# Design review of a minibinder against a pentapeptide repeat-containing protein

The target is a pentapeptide repeat-containing protein.

Target sequence: MTEYFHCGELSKKLDYSDKSFCGGEFDSCTFRDCNYENSDLSDNEFRDCLFEGCNLSAALFKNSGLKSVNFINCKIMGVDFSYCKEFLFEVKFKDCILDYSIFLRNNLMNTNFKECSVKEAEFTECKLKGAQFHNCELSGTLFSRCDLKKADFRTAVNYSFDPEINQLKGAKFSYPGILGLLEKYEIIID

Starting binder sequence: GLTREERLARALLDMRIAHRQARKNFAEDPEIVQRPAYQEPLRANLRREHGVTPDEFEELLRLA

Predicted starting complex, target first:
């Protein structure tokens, strides 16, 4: 067993800001109140892991596996998830700040974003079928060429994206929020 | 270098996650993890990620 394989471990209040930790494997590990701001977390495998109360802003996950990873109460600003391994990619977010983050060609089917700030983020060519944006702030966030079939925006606010370039069959919207799909037309609503 | 045992243990962890995700995402098909359309991509991925051979894949299917 390699010294970088970790199972069932708790890492608490670690400060790896601006540092590099690569080549690790973490199974059922918890990272609590850790600072990974501007860290290089590339080439790691995370399976069934929890990040809670962590700062992951501008962290790099290039070629890292995020296999059923749960983020709770994390600051995840400006993270580019498109560089993560595709195989088994699965994440969920609760009480997170995902502002300025990028998802490009990610599989986010049935993904839960709950109580999140997702401002000025980008979702391009993503599989978002059945994804749920519960009580999320989506101001300035781009959805382009996404599969949003059955996606749930009913409690999300401030979304504005082009319905003609996204697949929306069965997607759910609130009555006031639906107007965000009309902003491209620059119409006047009194 | 990983031993054969270490390599297959990691592949088994991945297979168990794959099965769980498939059962969740295709709950209407209780036989999803036995379908060739599910297994063929999984086999290719485990070969690429862990060097799993066809015989080892069949062994892992029995363990998962």
């Amino acid at each position: 067993m390699t010294e970088y394989f970790h199972c069932g471990e708790l890492s608490k209040k670690l400060d790896y800001s601006d540092k590099s930790f690569c080549g690790g494997e973490f199974d059922s590990c918890t990272f609590r109140d850790c600072n990974y701001e501007n860290s290089d977390l590339s080439d790691n495998e995370f399976r069934d892991c929890l990040f809670e109360g962590c700062n992951l802003s501008a962290a790099l996950f290039k070629n890292s596996g995020l296999k059923s990873v749960n983020f709770i109460n994390c600051k995840i600003m400006g993270v580019d998830f498109s560089y993560c391994k595709e195989f088994l990619f699965e994440v969920k977010f609760k009480d997170c700040i995902l502002d300025y983050s990028i998802f490009l060609r990610n599989n986010l089917m049935n993904t839960n974003f709950k109580e999140c700030s997702v401002k000025e983020a980008e979702f391009t060519e993503c599989k978002l079928k059945g994804a749920q944006f519960h009580n999320c702030e989506l101001s300035g966030t781009l959805f382009s060429r996404c599969d949003l079939k059955k996606a749930d925006f009913r409690t999300a606010v401030n979304y504005s994206f082009d319905p003609e370039i996204n697949q929306l069959k069965g997607a759910k919207f609130s009555y006031p929020g639906i107007l965000g799909l009309l902003e491209k037309y620059e119409i006047i609503i009194d | 270098g990983l031993t054969r045992e270490e390599r297959l243990a990691r592949a088994l962890l991945d297979m168990r996650i794959a099965h769980r995700q498939a059962r969740k995402n295709f709950a209407e098909d209780p036989e999803i993890v036995q379908r060739p359309a599910y297994q063929e991509p999984l086999r290719a991925n485990l070969r690429r990620e862990h060097g799993v051979t066809p015989d080892e894949f069949e062994e892992l299917l029995r363990l998962a």

All structures and binding effects described here are computed, not measured.

1. The predicted effect of N45E on binding, judged against the starting design, is an improvement. Binder position 45, on helix 2, rests against target F87 as either asparagine or glutamate. The new charge finds no partner, while binder I17 loses contact with target L88 and binder Q21 loses its hydrogen bond to target E90, so the contacts do not explain the gain. This variant becomes the baseline.

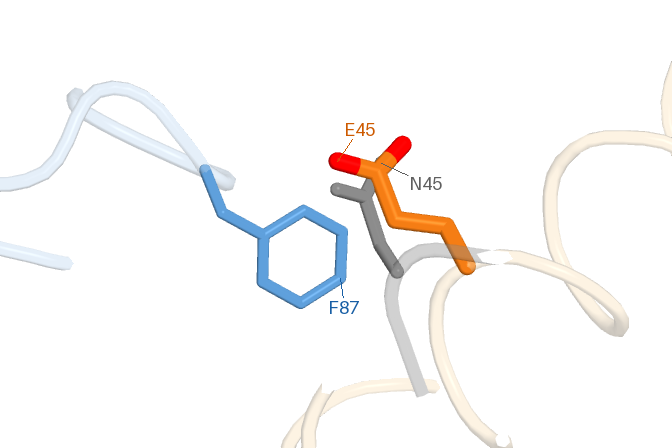
Binder replacement N45E beside target F87, with the old side chain in gray, the new one in orange and the target in blue. The close-ups each come from a single predicted structure, whose polar contacts are dashed; the text counts only contacts that most of the models share.

2. Predicted affinity following F26Y+E45N, with the baseline as reference, increases. In a binder loop, F26 only grazes target M109, whereas Y26 settles against it. Position 45 returns to asparagine, still on target F87. On helix 1, L13 gains contact with target D27 and R47, and I17 with target D48. Tyrosine is now the sole difference from the start and so accounts for the net gain, perhaps through better seating of the binder, though the value of the reversion is unknown. Both replacements enter the baseline.

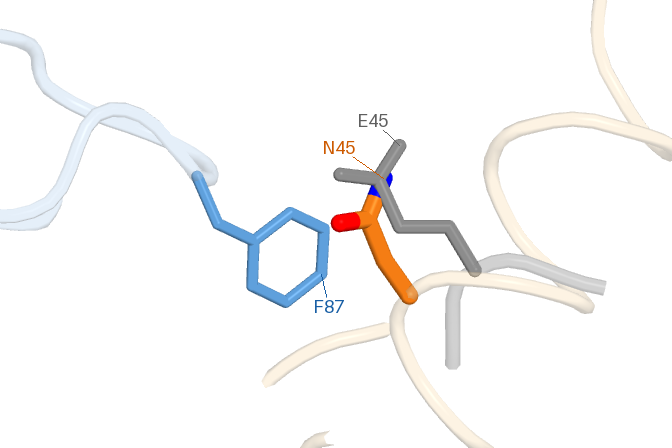
Binder replacement E45N beside target F87.

3. With A18K, modelled binding worsens sharply. Binder A18, on helix 1, lightly brushes target L88, and the lysine variant cannot be placed reliably on the target. A likely reason is that a long, charged side chain fits poorly so close to a hydrophobic surface. The baseline keeps alanine.

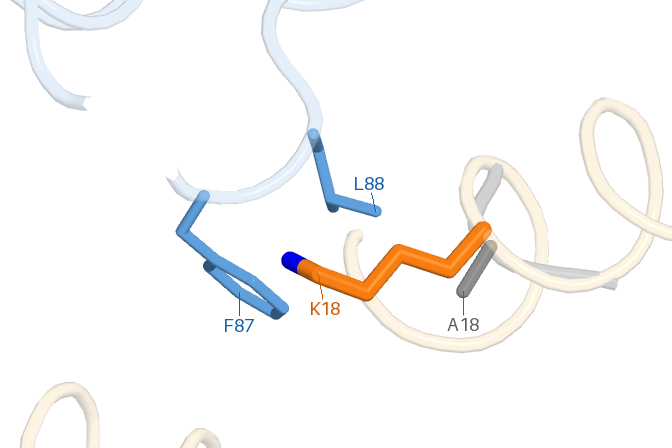
Binder replacement A18K, overlaid on the earlier design's pose, with target F87 and L88.

4. The computed effect of E31N on binding is a reduction. Neither glutamate nor asparagine at this binder loop position makes a lasting contact with the target, which leaves the loss unexplained. The baseline is unchanged.

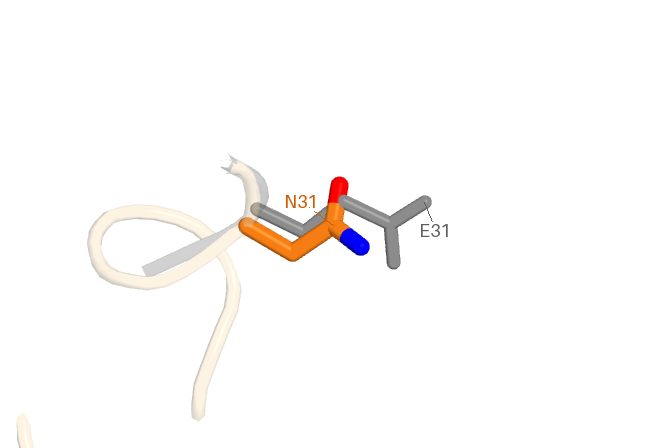
Binder replacement E31N, with no target residue near enough to be drawn.

5. Following L13M+A37E+R43K, predicted affinity falls far below the baseline. On helix 1, L13 lies against target F5, D27 and R47, which methionine only skims. Binder positions 37 and 43, on helix 2, have no stable target contact before or after. Looser packing at 13 may contribute, but it cannot be separated from indirect effects of the other replacements. None is kept.

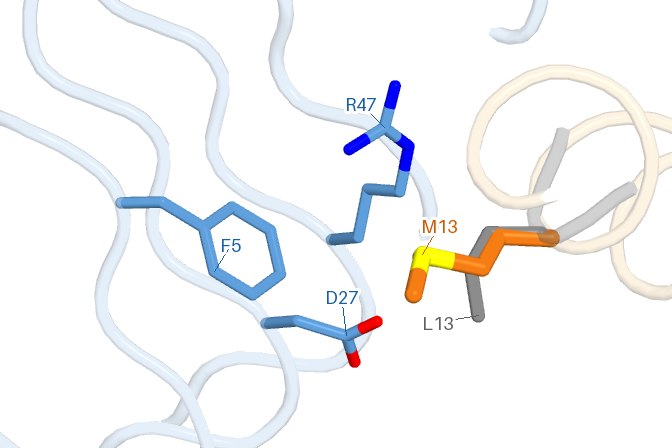
Binder replacement L13M with target F5, D27 and R47.

6. For D14Y+Q21I, the prediction is that binding worsens greatly. Both positions are on helix 1. Binder D14 forms salt bridges with target R47 and K67 and nestles against F87 and L88. Binder Q21 hydrogen-bonds to target S68 and the backbone of L88, and also lies against E90. Tyrosine removes the charge and adds bulk, while the isoleucine side chain cannot hydrogen-bond. Either could be why no dependable bound arrangement emerges, and the variant is dropped.

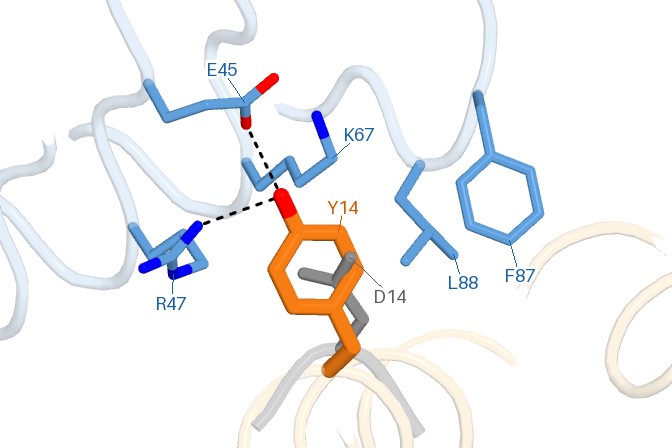
Binder replacement D14Y with target E45, R47, K67, F87 and L88.

7. The expected effect of L13M+R43K on binding is a large reduction. Binder M13 holds on to target R47 but gives up the leucine's packing with F5 and D27. Binder K43 still has no steady partner on the target, and binder Q21 regains its hydrogen bond to target E90. A loss like that of variant 5 thus occurs without A37E, although L13M and R43K remain entangled. The baseline stands.

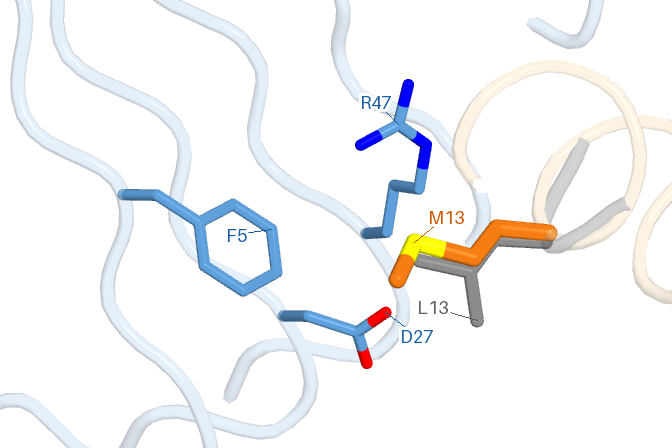
Binder replacement L13M beside target F5, D27 and R47.

8. Modelled affinity following A9D+L13M+P41T increases over the baseline. Binder M13 now sits against target F5 and R47, though not D27. Position 9 on helix 1 and position 41 on helix 2 make no persistent target contact in either form, so the contacts offer no clear cause. Methionine is evidently acceptable in this setting, which suggests either that R43K drives the losses in variants 5 and 7 or that the new replacements compensate for M13. All three are carried into the baseline.

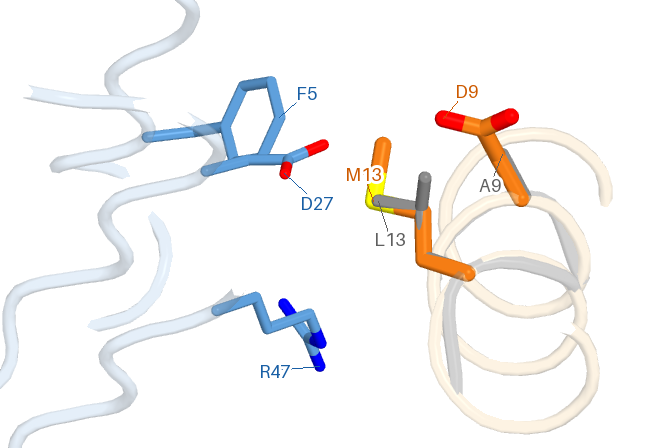
Binder replacements L13M and A9D with target F5, D27 and R47.

9. With D14E, predicted binding holds about level. Glutamate preserves the salt bridges to target R47 and K67 and the packing against F87 and L88. Its longer reach also brings it near the negative charge of target E45, and binder M13 loses contact with target R47. Keeping the carboxylate appears to keep what matters, with no benefit from the extra length. The baseline retains D14.

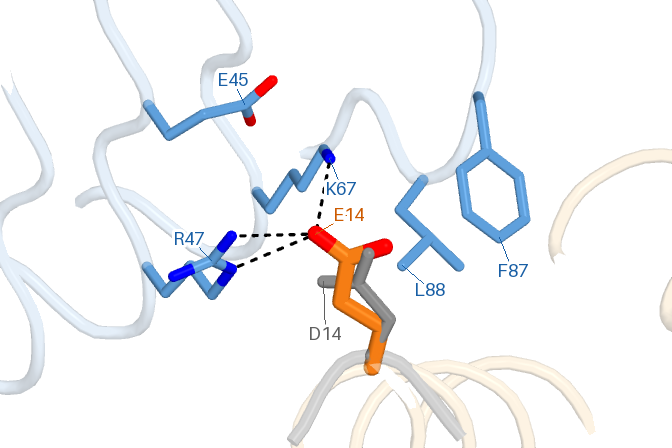
Binder replacement D14E with target E45, R47, K67, F87 and L88.

10. The computed effect of R10V+R20N+Q21L, all on helix 1, is a large reduction in binding. V10 touches target F5 and R47 and removes a positive charge near the latter, but forfeits the salt bridge to target E25. N20 loses the arginine's salt bridge to target D48 and hydrogen bond to S68. L21 still lies on target L88 and E90, without the glutamine's hydrogen bonds. Elsewhere, binder A18 gains contact with target L88 and binder M13 slips off target R47. Packing seems a poor substitute for these polar interactions taken together, and the variant is set aside.

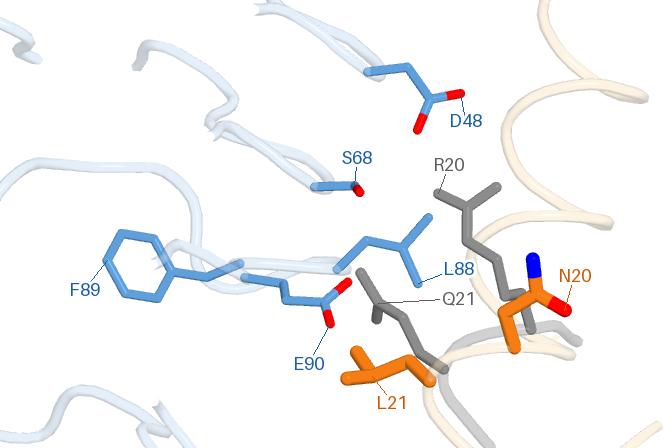
Binder replacements Q21L and R20N with target D48, S68, L88, F89 and E90.

11. Following M13Q+I17F, expected affinity decreases relative to the baseline. Binder Q13 leaves target F5 and makes only glancing contact with D27 and R47. Further along helix 1, I17 sits on target R47 and L88, whereas the larger F17 spreads over K67, S68, L88 and E90. Binder R20 loses its links to target D48 and S68, and binder D14 its packing with target K67. Binder Q21 gains a hydrogen bond to the target F89 backbone, and binder E28 a salt bridge to target K129. This suggests an unfavorable shift of the binder, and neither replacement is adopted.

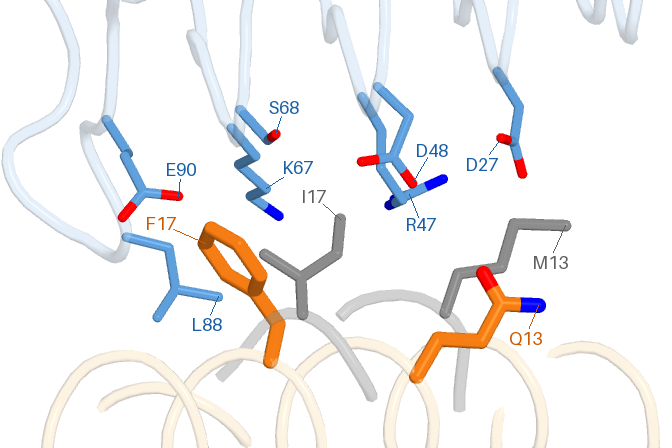
Binder replacements I17F and M13Q with target D27, R47, D48, K67, S68, L88 and E90.

12. For Q21H+K24S+L46F, modelled binding worsens. On helix 1, H21 hydrogen-bonds to target S68 and E90 but not to the L88 backbone, and the short, neutral S24 loses the salt bridge to E90. On helix 2, F46 meets target F87 as leucine does. Binder L42, however, comes off F87, and binder I17 off target L88. These losses plausibly outweigh any relief as binder E49 moves away from the like-charged target E45. The baseline stays as it is.

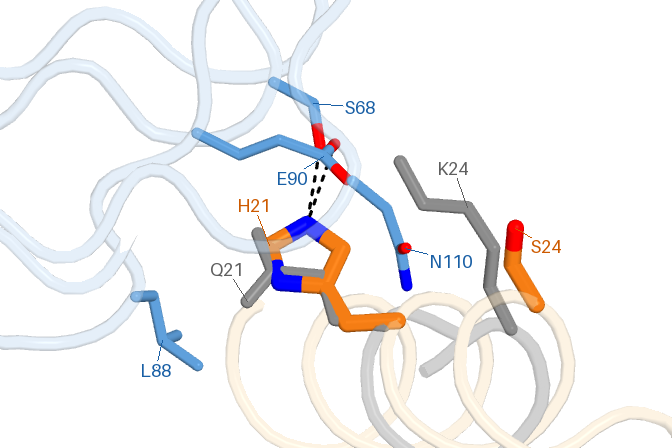
Binder replacements Q21H and K24S with target S68, L88, E90 and N110.

13. The predicted effect of R20E+R47Y on binding is a reduction. Binder E20 puts a negative charge beside target D48, where arginine forms a salt bridge, and the hydrogen bond to target S68 disappears. The binder's own position 47, on helix 2, does not steadily engage the target as either residue. The charge reversal is therefore the likelier cause, though it is not tested alone. Neither replacement is kept.

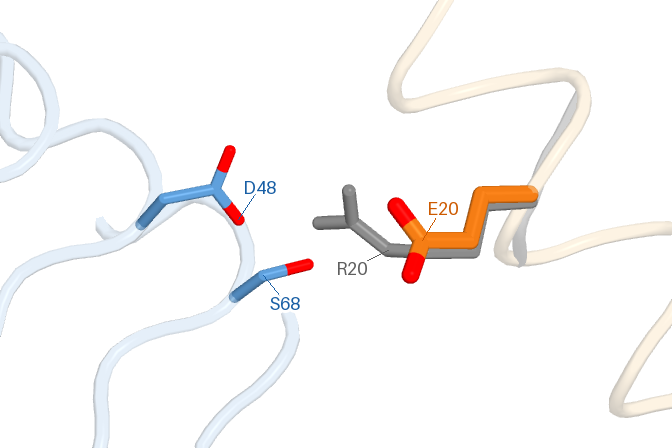
Binder replacement R20E with target D48 and S68.

14. Computed affinity following D14G+I17A decreases steeply. Binder G14 has no side chain to pair with target R47 and K67 and scarcely reaches F87 and L88, while A17 keeps L88 but loses R47. Binder R10 and M13 both leave target F5, and M13 also leaves target R47. New contacts from binder A18, Q21 and E28, to target F87, the F89 backbone and K129 respectively, apparently cannot make up for hollowing out this face of helix 1. The variant is discarded.

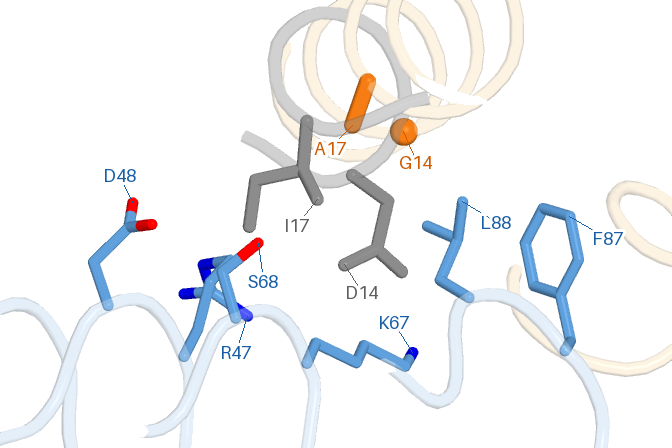
Binder replacements D14G and I17A with target R47, D48, K67, S68, F87 and L88.

15. With A18R+Q21H, predicted binding worsens greatly. The variant has no reliable placement, so its contacts cannot be compared with those of binder A18 at target L88 or binder Q21 at target S68, L88 and E90. H21 allows a bound arrangement in variant 12, whereas K18 alone does not in variant 3. That points to the long, positive side chain at 18 as the probable main problem. The baseline is retained.

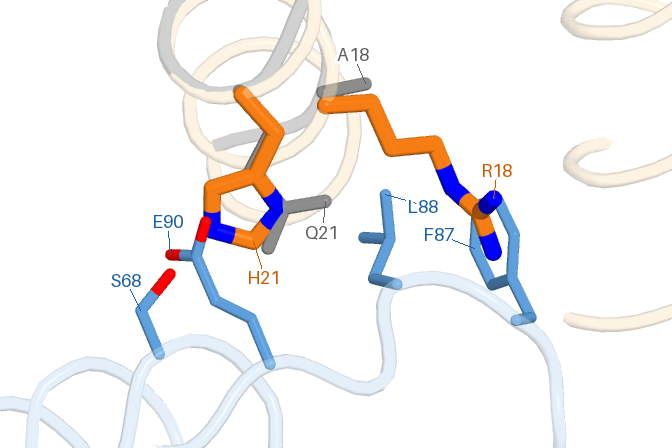
Binder replacements Q21H and A18R, overlaid on the earlier design's pose, with target S68, F87, L88 and E90.

16. The modelled effect of R20Y on binding, judged against the baseline, is a reduction. Tyrosine gives up the salt bridge to target D48 and the hydrogen bond to S68 for a faint contact with target E90. As a lone replacement, it supports the inference that the arginine's charge and hydrogen bonding are useful here. R20 stays.

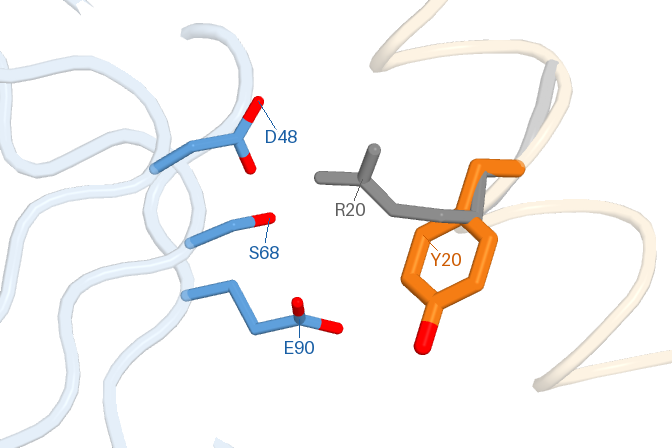
Binder replacement R20Y with target D48, S68 and E90.

The best design overall is variant 8, which differs from the start by A9D+L13M+F26Y+P41T. It is predicted to bind far better than the starting design, and its interface is modelled with confidence.

Final binder sequence: GLTREERLDRALMDMRIAHRQARKNYAEDPEIVQRPAYQETLRANLRREHGVTPDEFEELLRLA

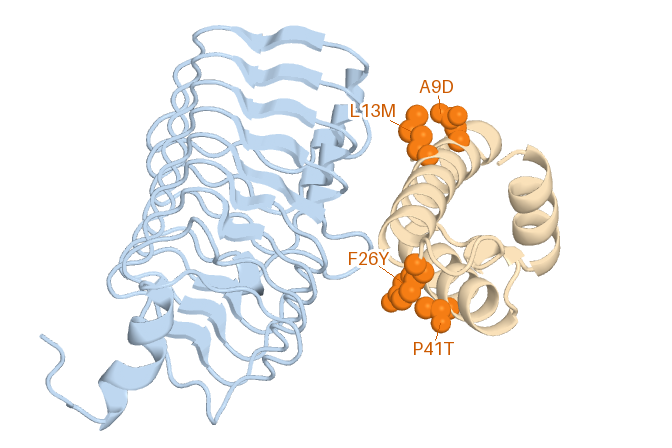
The whole final complex, with the target in pale blue, the binder in pale orange and the side chains that differ from the start as orange spheres.

The predictions favor a binder whose helix 1 complements the target's charges: R10 for target E25, an acidic residue at 14 for target R47 and K67, R20 for target D48, and K24 for target E90. Positions 14 and 20 have the most direct support. Binder Q21 adds hydrogen bonds to target S68 and the L88 backbone, and binder N25 to target N110.

For packing, they favor leucine or methionine at 13, depending on context, against target F5 and R47, isoleucine at 17 against target R47 and L88, and a small residue at 18. On helix 2, L42, N45, L46 and E49 gather around target F87, with E49 also pairing with target K85. Binder Y26 is worth keeping, although its contact with target M109 is not a firm part of the final interface, and D9 and T41 are supported only as a set with M13.

The predictions argue against long, positive side chains at binder position 18, replacing R20, and combinations that remove the acid at 14, replace Q21 or resize I17. E31N and combinations containing R43K are also disfavored, so a position without target contacts is not necessarily free to change.